Fitting a minibinder to an Imm45 family immunity protein

This site on the Imm45 family immunity protein of Acinetobacter rudis poses a mixed chemical problem. Greasy side chains lie among histidines, charged groups and exposed backbone, so a binder must cover nonpolar surface while giving partners to the polar atoms it buries. Every structure and binding outcome here is computed, and none has been measured.

The target sequence is: MWQLLEECERDLVWSGTVLRIFIKHKTEFYYTDQIVDLMFFNNPFCDYGSIGLIMISGAKAGYVELMFPPEAYGLDTLYAIQKSWLVDNLHEHLHLDKANDKVFIKDNISVLPFI

The starting binder, 76 residues long, is: MKEFPEPDIRTEEGKEEAIRIIEYIFDELGRPHLAFNYLLRVAYSDPGYQRSLLILYSRNSGNFSKEELIEWVRSR

The binder's second helix lies against the target's Leu66, Met67 and His93, and its third against Phe45 and Val64. Each variant makes one or more swaps in the running best, initially the starting binder, and is compared with it.

The binder's Arg41, in the second helix, rests against the target's His95. Does R41M send predicted binding up, down or leave it flat? Up, and this variant becomes the running best. Met41 keeps that contact and adds the target's Phe29 and Leu94, while the binder's Glu6 and Tyr38 also reach Phe29. A flexible, uncharged side chain probably suits this largely nonpolar patch better than arginine does.

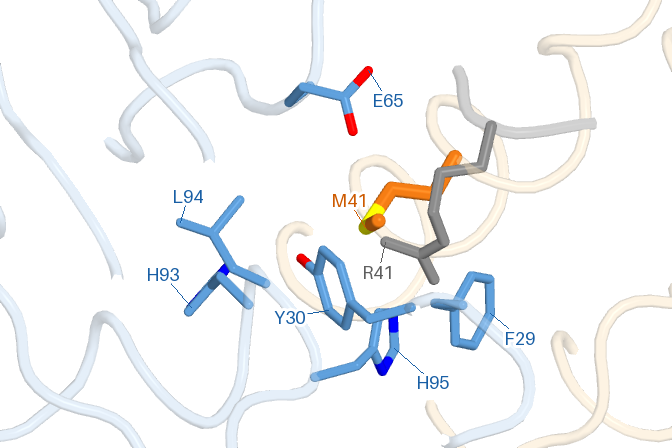
R41M near the target's Phe29, Leu94 and His95, with the old side chain gray, the new one orange and target residues blue. These views use one predicted model apiece and draw its polar contacts as dashes; some don't hold up in repeat predictions, and the text doesn't count them.

Further along that helix, the binder's Tyr44 lies against the target's Lys60 and Tyr63. True or false: Y44S is predicted to bind less tightly than the running best? True, by a large margin, so the swap is set aside. Ser44 hydrogen bonds to Lys60 but loses the ring's packing, and the binder's Glu6 and Tyr38 leave the target's Phe29. In this setting, the new bond apparently cannot repay those losses.

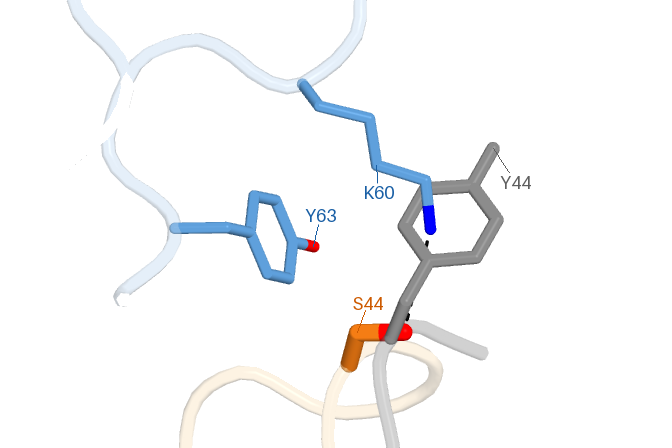
Y44S beside the target's Lys60 and Tyr63.

Glu6, in the binder's opening loop, touches the target's Phe29 and makes a backbone hydrogen bond to Glu28. Is predicted binding preserved, improved or reduced by E6Y? Reduced, and the running best stands. Tyr6 touches both residues but lacks the hydrogen bond, and the binder's Tyr38 loses Phe29. The ring may reposition the loop, though hydrogen bonds appear and vanish elsewhere too.

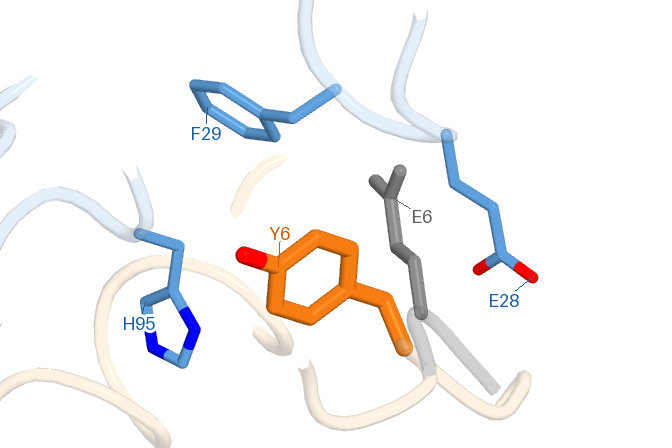
E6Y with the target's Glu28, Phe29 and His95.

The binder's Leu34 sits against the target's Glu92 and His93. In the third helix, Gln50 contacts the target's Tyr63 and Val64, hydrogen bonding to the latter's backbone, while Ser58 bonds to the target's Asn43 and touches Phe45. Does L34Q+Q50I+S58Y make a better or a worse predicted binder? A much worse one, which is discarded. It has no reliably modelled placement on the target, and this variant alone cannot show which swap is responsible.

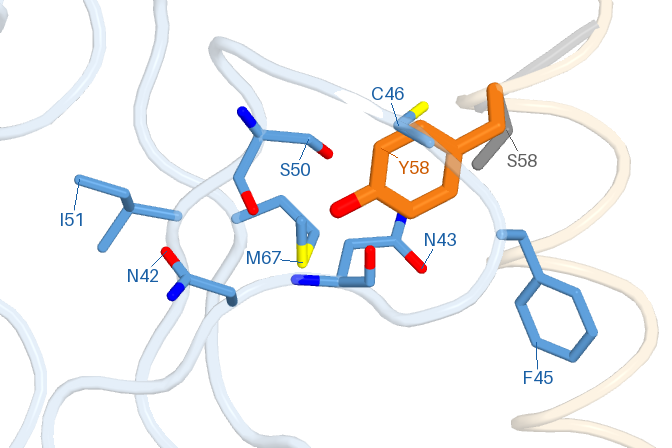
S58Y near the target's Asn43, Phe45 and Cys46, with the variant laid onto the earlier design's pose.

L34F puts a ring where the binder's leucine meets the target's Glu92 and His93. Up, down or flat for predicted binding? Down, so leucine stays. Phe34 touches the same residues, but the binder shifts and its Asn37 loses a hydrogen bond to the target's His93. The ring may be too bulky to fit without displacing its neighbors.

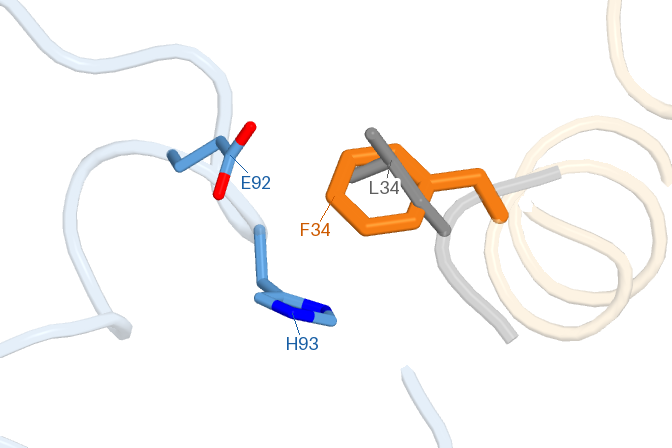
L34F against the target's Glu92 and His93.

Q50I by itself replaces the binder glutamine that touches the target's Tyr63 and bonds to the Val64 backbone. True or false: predicted binding weakens? True, and greatly; no convincing bound arrangement emerges, and the swap is dropped. Isoleucine's side chain cannot hydrogen bond, which likely leaves the target's backbone without a partner. This swap could by itself account for the earlier triple variant's result.

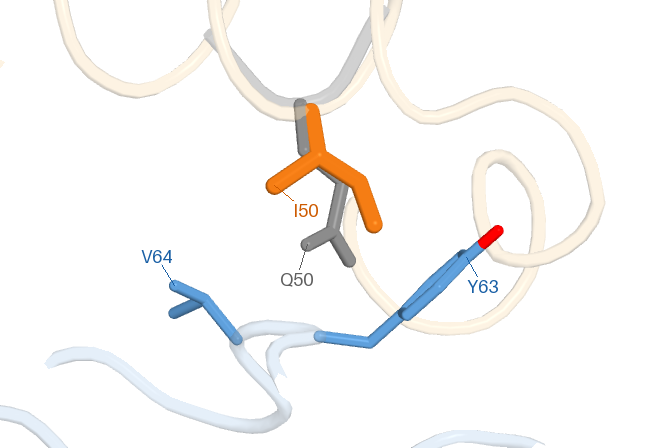
Q50I beside the target's Tyr63 and Val64.

L34H offers the target's Glu92 and His93 a polar ring in place of the binder's leucine. Is binding expected to be preserved, improved or reduced? Sharply reduced, leaving the running best unchanged. His34 touches and hydrogen bonds to His93, but contact with Glu92 goes, as does the bond from the binder's Asn37 to His93. Both rings tried here cost that bond, suggesting that leucine's shape lets Asn37 sit well.

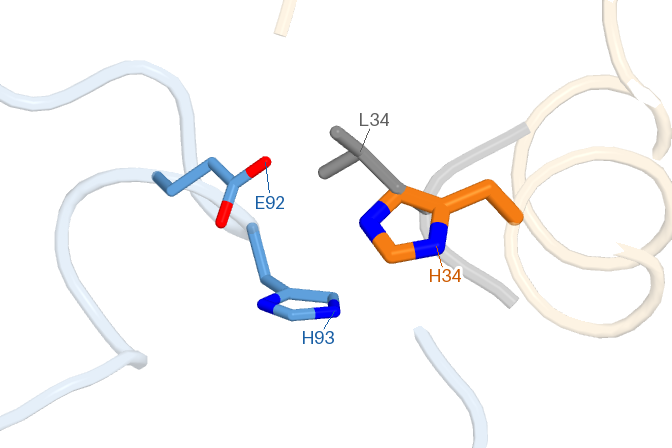
L34H against the target's Glu92 and His93.

The binder's Arg31, in the loop before the second helix, forms a salt bridge with the target's Glu92. Would you expect R31K to give a better or a worse binder? Neither; the prediction is comparable, and arginine is retained. Lys31 makes the same salt bridge, so either positive side chain seems to serve.

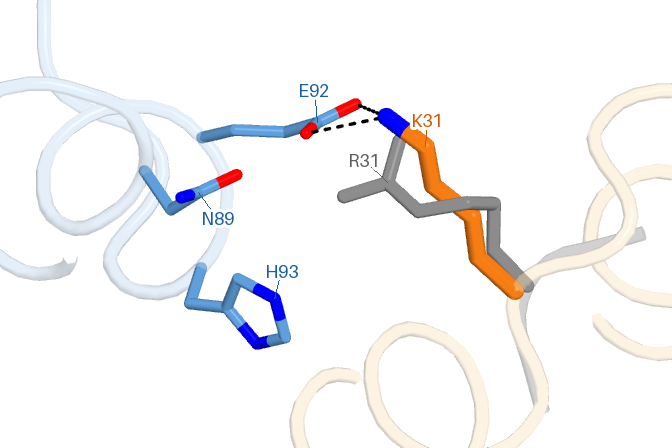
R31K near the target's Asn89, Glu92 and His93.

In the third helix, the binder's Tyr57 lies on the target's Met67 and hydrogen bonds to the Phe68 backbone. Does Y57F move predicted binding up, down or nowhere? Down, and tyrosine stays. Phe57 still covers Met67, but without a hydroxyl it cannot make the bond, the likeliest cause of the decline. The binder's contacts with the target's Glu28 and Phe29 also thin out.

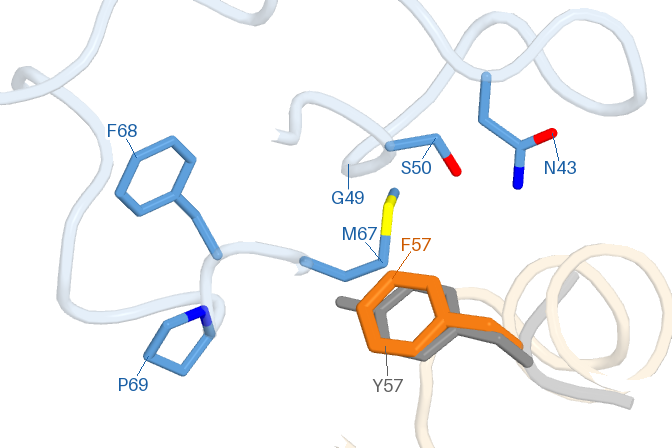
Y57F with the target's Met67, Phe68 and Pro69.

Early in the second helix, the binder's His33 rests on the target's Pro69 and Pro70. True or false: H33G is predicted to hold the target less tightly? True, far less, and it is not kept. Gly33 only grazes the target's Pro69 and His93, and the binder shifts. Rings stack well on proline, so losing this one probably removes a support; glycine may also loosen the helix.

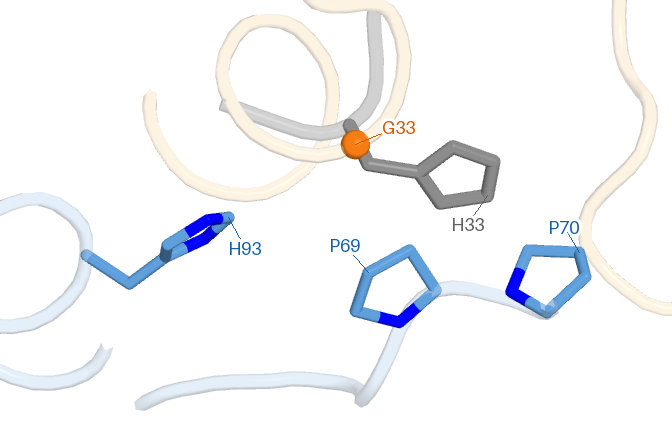
H33G near the target's Pro69, Pro70 and His93.

The binder's Pro7 has no lasting target contact, Tyr44 lies against the target's Lys60 and Tyr63, and Gln50 touches Tyr63 and bonds to the Val64 backbone. Is predicted binding preserved, improved or reduced after P7A+Y44S+Q50N? Improved, and all three swaps enter the running best. Ala7 makes no steady contact, Ser44 only brushes Lys60 and Tyr63, and Asn50 keeps both the Tyr63 contact and the backbone bond. The binder's Leu40 gains the target's Glu65.

Y44S alone did badly in the predictions, so its effect evidently depends on its companions. Perhaps shorter side chains at both 44 and 50 let the helices settle differently, but the contacts do not explain the gain, and no single swap can take credit.

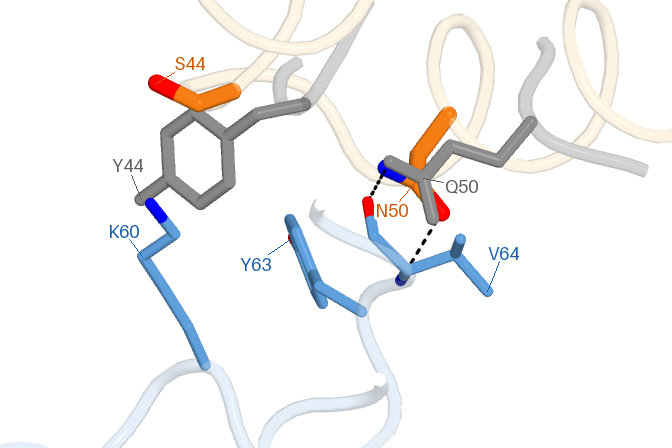
Q50N and Y44S beside the target's Lys60, Tyr63 and Val64.

The binder's Lys2 has no regular partner, and its Leu54 touches the target's Val64. Its Asn37 lies on the target's Leu66 and hydrogen bonds to His93 and the Met67 backbone. Is K2L+N37S+L54I modelled as a better or a worse binder? Much worse, with no dependable docked position, so it is discarded. Serine is probably too short to bridge asparagine's partners, although the other swaps may contribute.

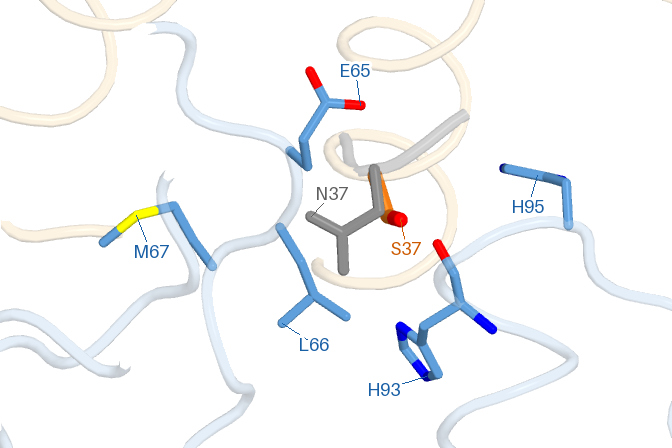
N37S near the target's Leu66, Met67 and His93, with the variant superimposed on the earlier design's pose.

In the running best, the binder's His33 now rests on the target's Phe68 and Pro69. Up, down or flat: what does H33M do to predicted binding? Far down, and histidine stays. The model cannot place this variant with confidence. Together with the glycine result, this suggests that the position needs histidine's flat shape or polarity, beyond simply filling space.

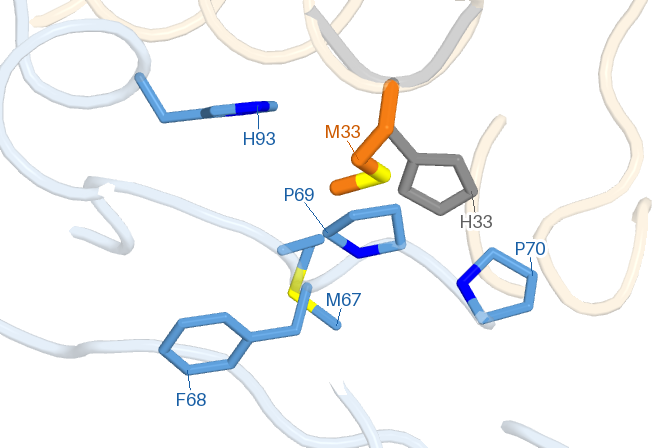
H33M near the target's Phe68, Pro69 and Pro70, with the variant laid onto the earlier design's pose.

The binder's Glu3 has no steady contact, its Met41 touches the target's His95, and its Ser44 skims the target's Lys60 and Tyr63. True or false: E3Y+M41R+S44R lowers predicted affinity? True, and none of these swaps is kept. Tyr3 reaches the target's Phe29, His95, Leu96 and Asp97, while Arg41 trades His95 for Phe29. Arg44 forms a salt bridge with the target's Glu65 but sits near the positive Lys60. That repulsion, or undoing R41M, may outweigh the added contacts.

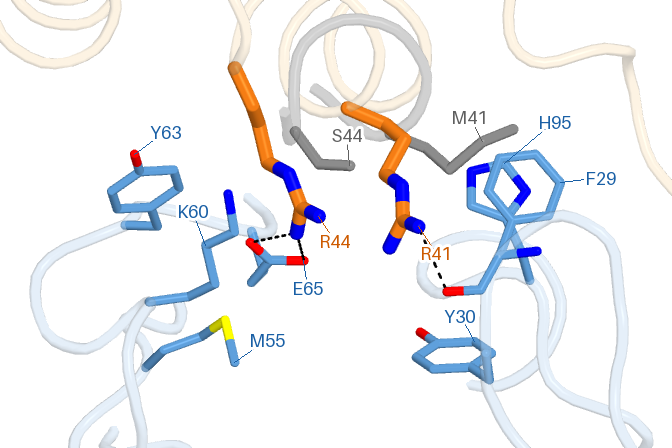
S44R and M41R among the target's Phe29, Lys60, Tyr63, Glu65 and His95.

The binder's His33 touches the target's Phe68 and Pro69, its Asn37 bonds to the target's His93 and Met67 backbone, and its Asn50 bonds to the Val64 backbone. Does H33S+N37K+N50K preserve, improve or reduce predicted binding? It reduces it severely and is set aside, as no trustworthy complex emerges. Losing a ring and both amides while adding positive charge offers several plausible causes, which cannot be separated here.

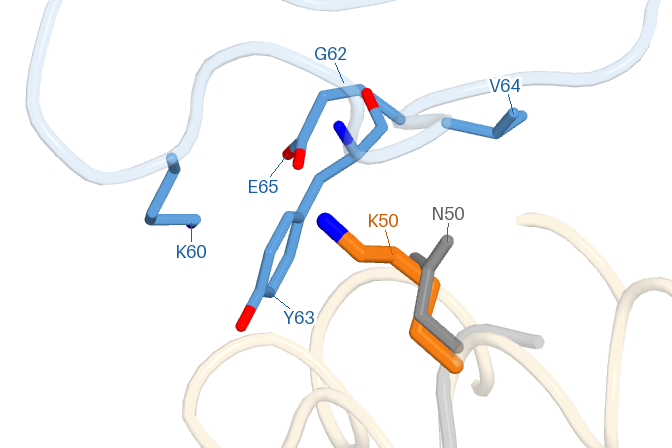
N50K near the target's Lys60, Tyr63 and Val64, with the variant superimposed on the earlier design's pose.

The binder's Leu40 lies on the target's Glu65 and Leu66, its Leu54 touches the target's Val64, and its Glu3 has no fixed partner. Does E3A+L40I+L54H yield a better or a worse predicted binder? Neither; it is comparable, so the running best stands. Ile40 and His54 keep the same partners, and Ala3 remains free. New hydrogen bonds appear elsewhere, while the binder's Ser58 leaves the target's Phe45. These positions seem to have some latitude, unless opposing effects cancel.

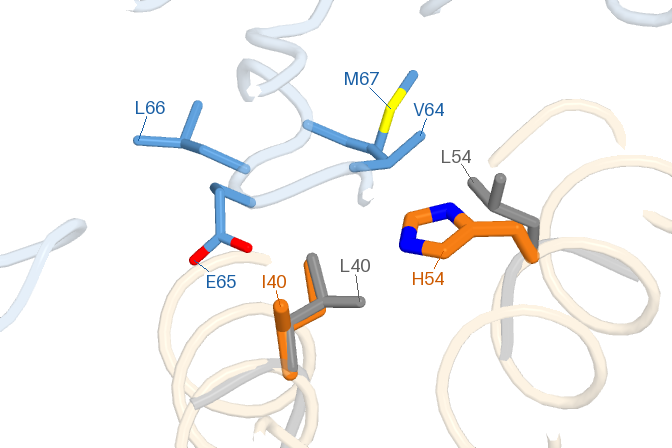
L40I and L54H along the target's Val64, Glu65, Leu66 and Met67.

The best design overall carries P7A+R41M+Y44S+Q50N. It is predicted to bind far better than the starting binder, with a confidently modelled interface.

Its sequence is: MKEFPEADIRTEEGKEEAIRIIEYIFDELGRPHLAFNYLLMVASSDPGYNRSLLILYSRNSGNFSKEELIEWVRSR

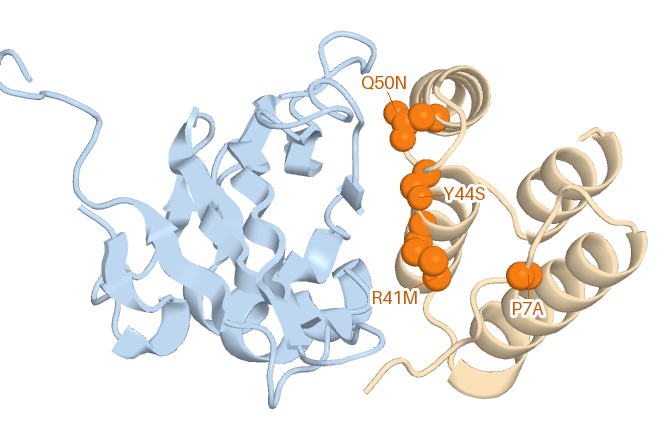
The whole final complex, with the target pale blue, the binder pale orange and side chains that differ from the start as orange spheres.

The predictions favor a binder that pairs nonpolar packing with hydrogen bonds to the target's exposed backbone. That means an amide at binder position 50 for the target's Val64, Tyr57 with its hydroxyl near the target's Met67 and Phe68, and Asn37 bridging the target's Met67 and His93, though Asn37 was never changed alone. They also favor the binder's His33 against the target's Pro69, Leu34 against Glu92 and His93, and Met41 beside His95. Arginine or lysine at binder position 31 suits the target's Glu92, and positions 40 and 54 appear to allow some variety.

The changes to avoid, by these predictions, are phenylalanine or histidine at binder position 34, glycine or methionine at 33, isoleucine at 50, phenylalanine at 57 and tyrosine at 6. Serine at 44 is favored only in company with Ala7 and Asn50, and positive charge there, next to the target's Lys60, deserves caution.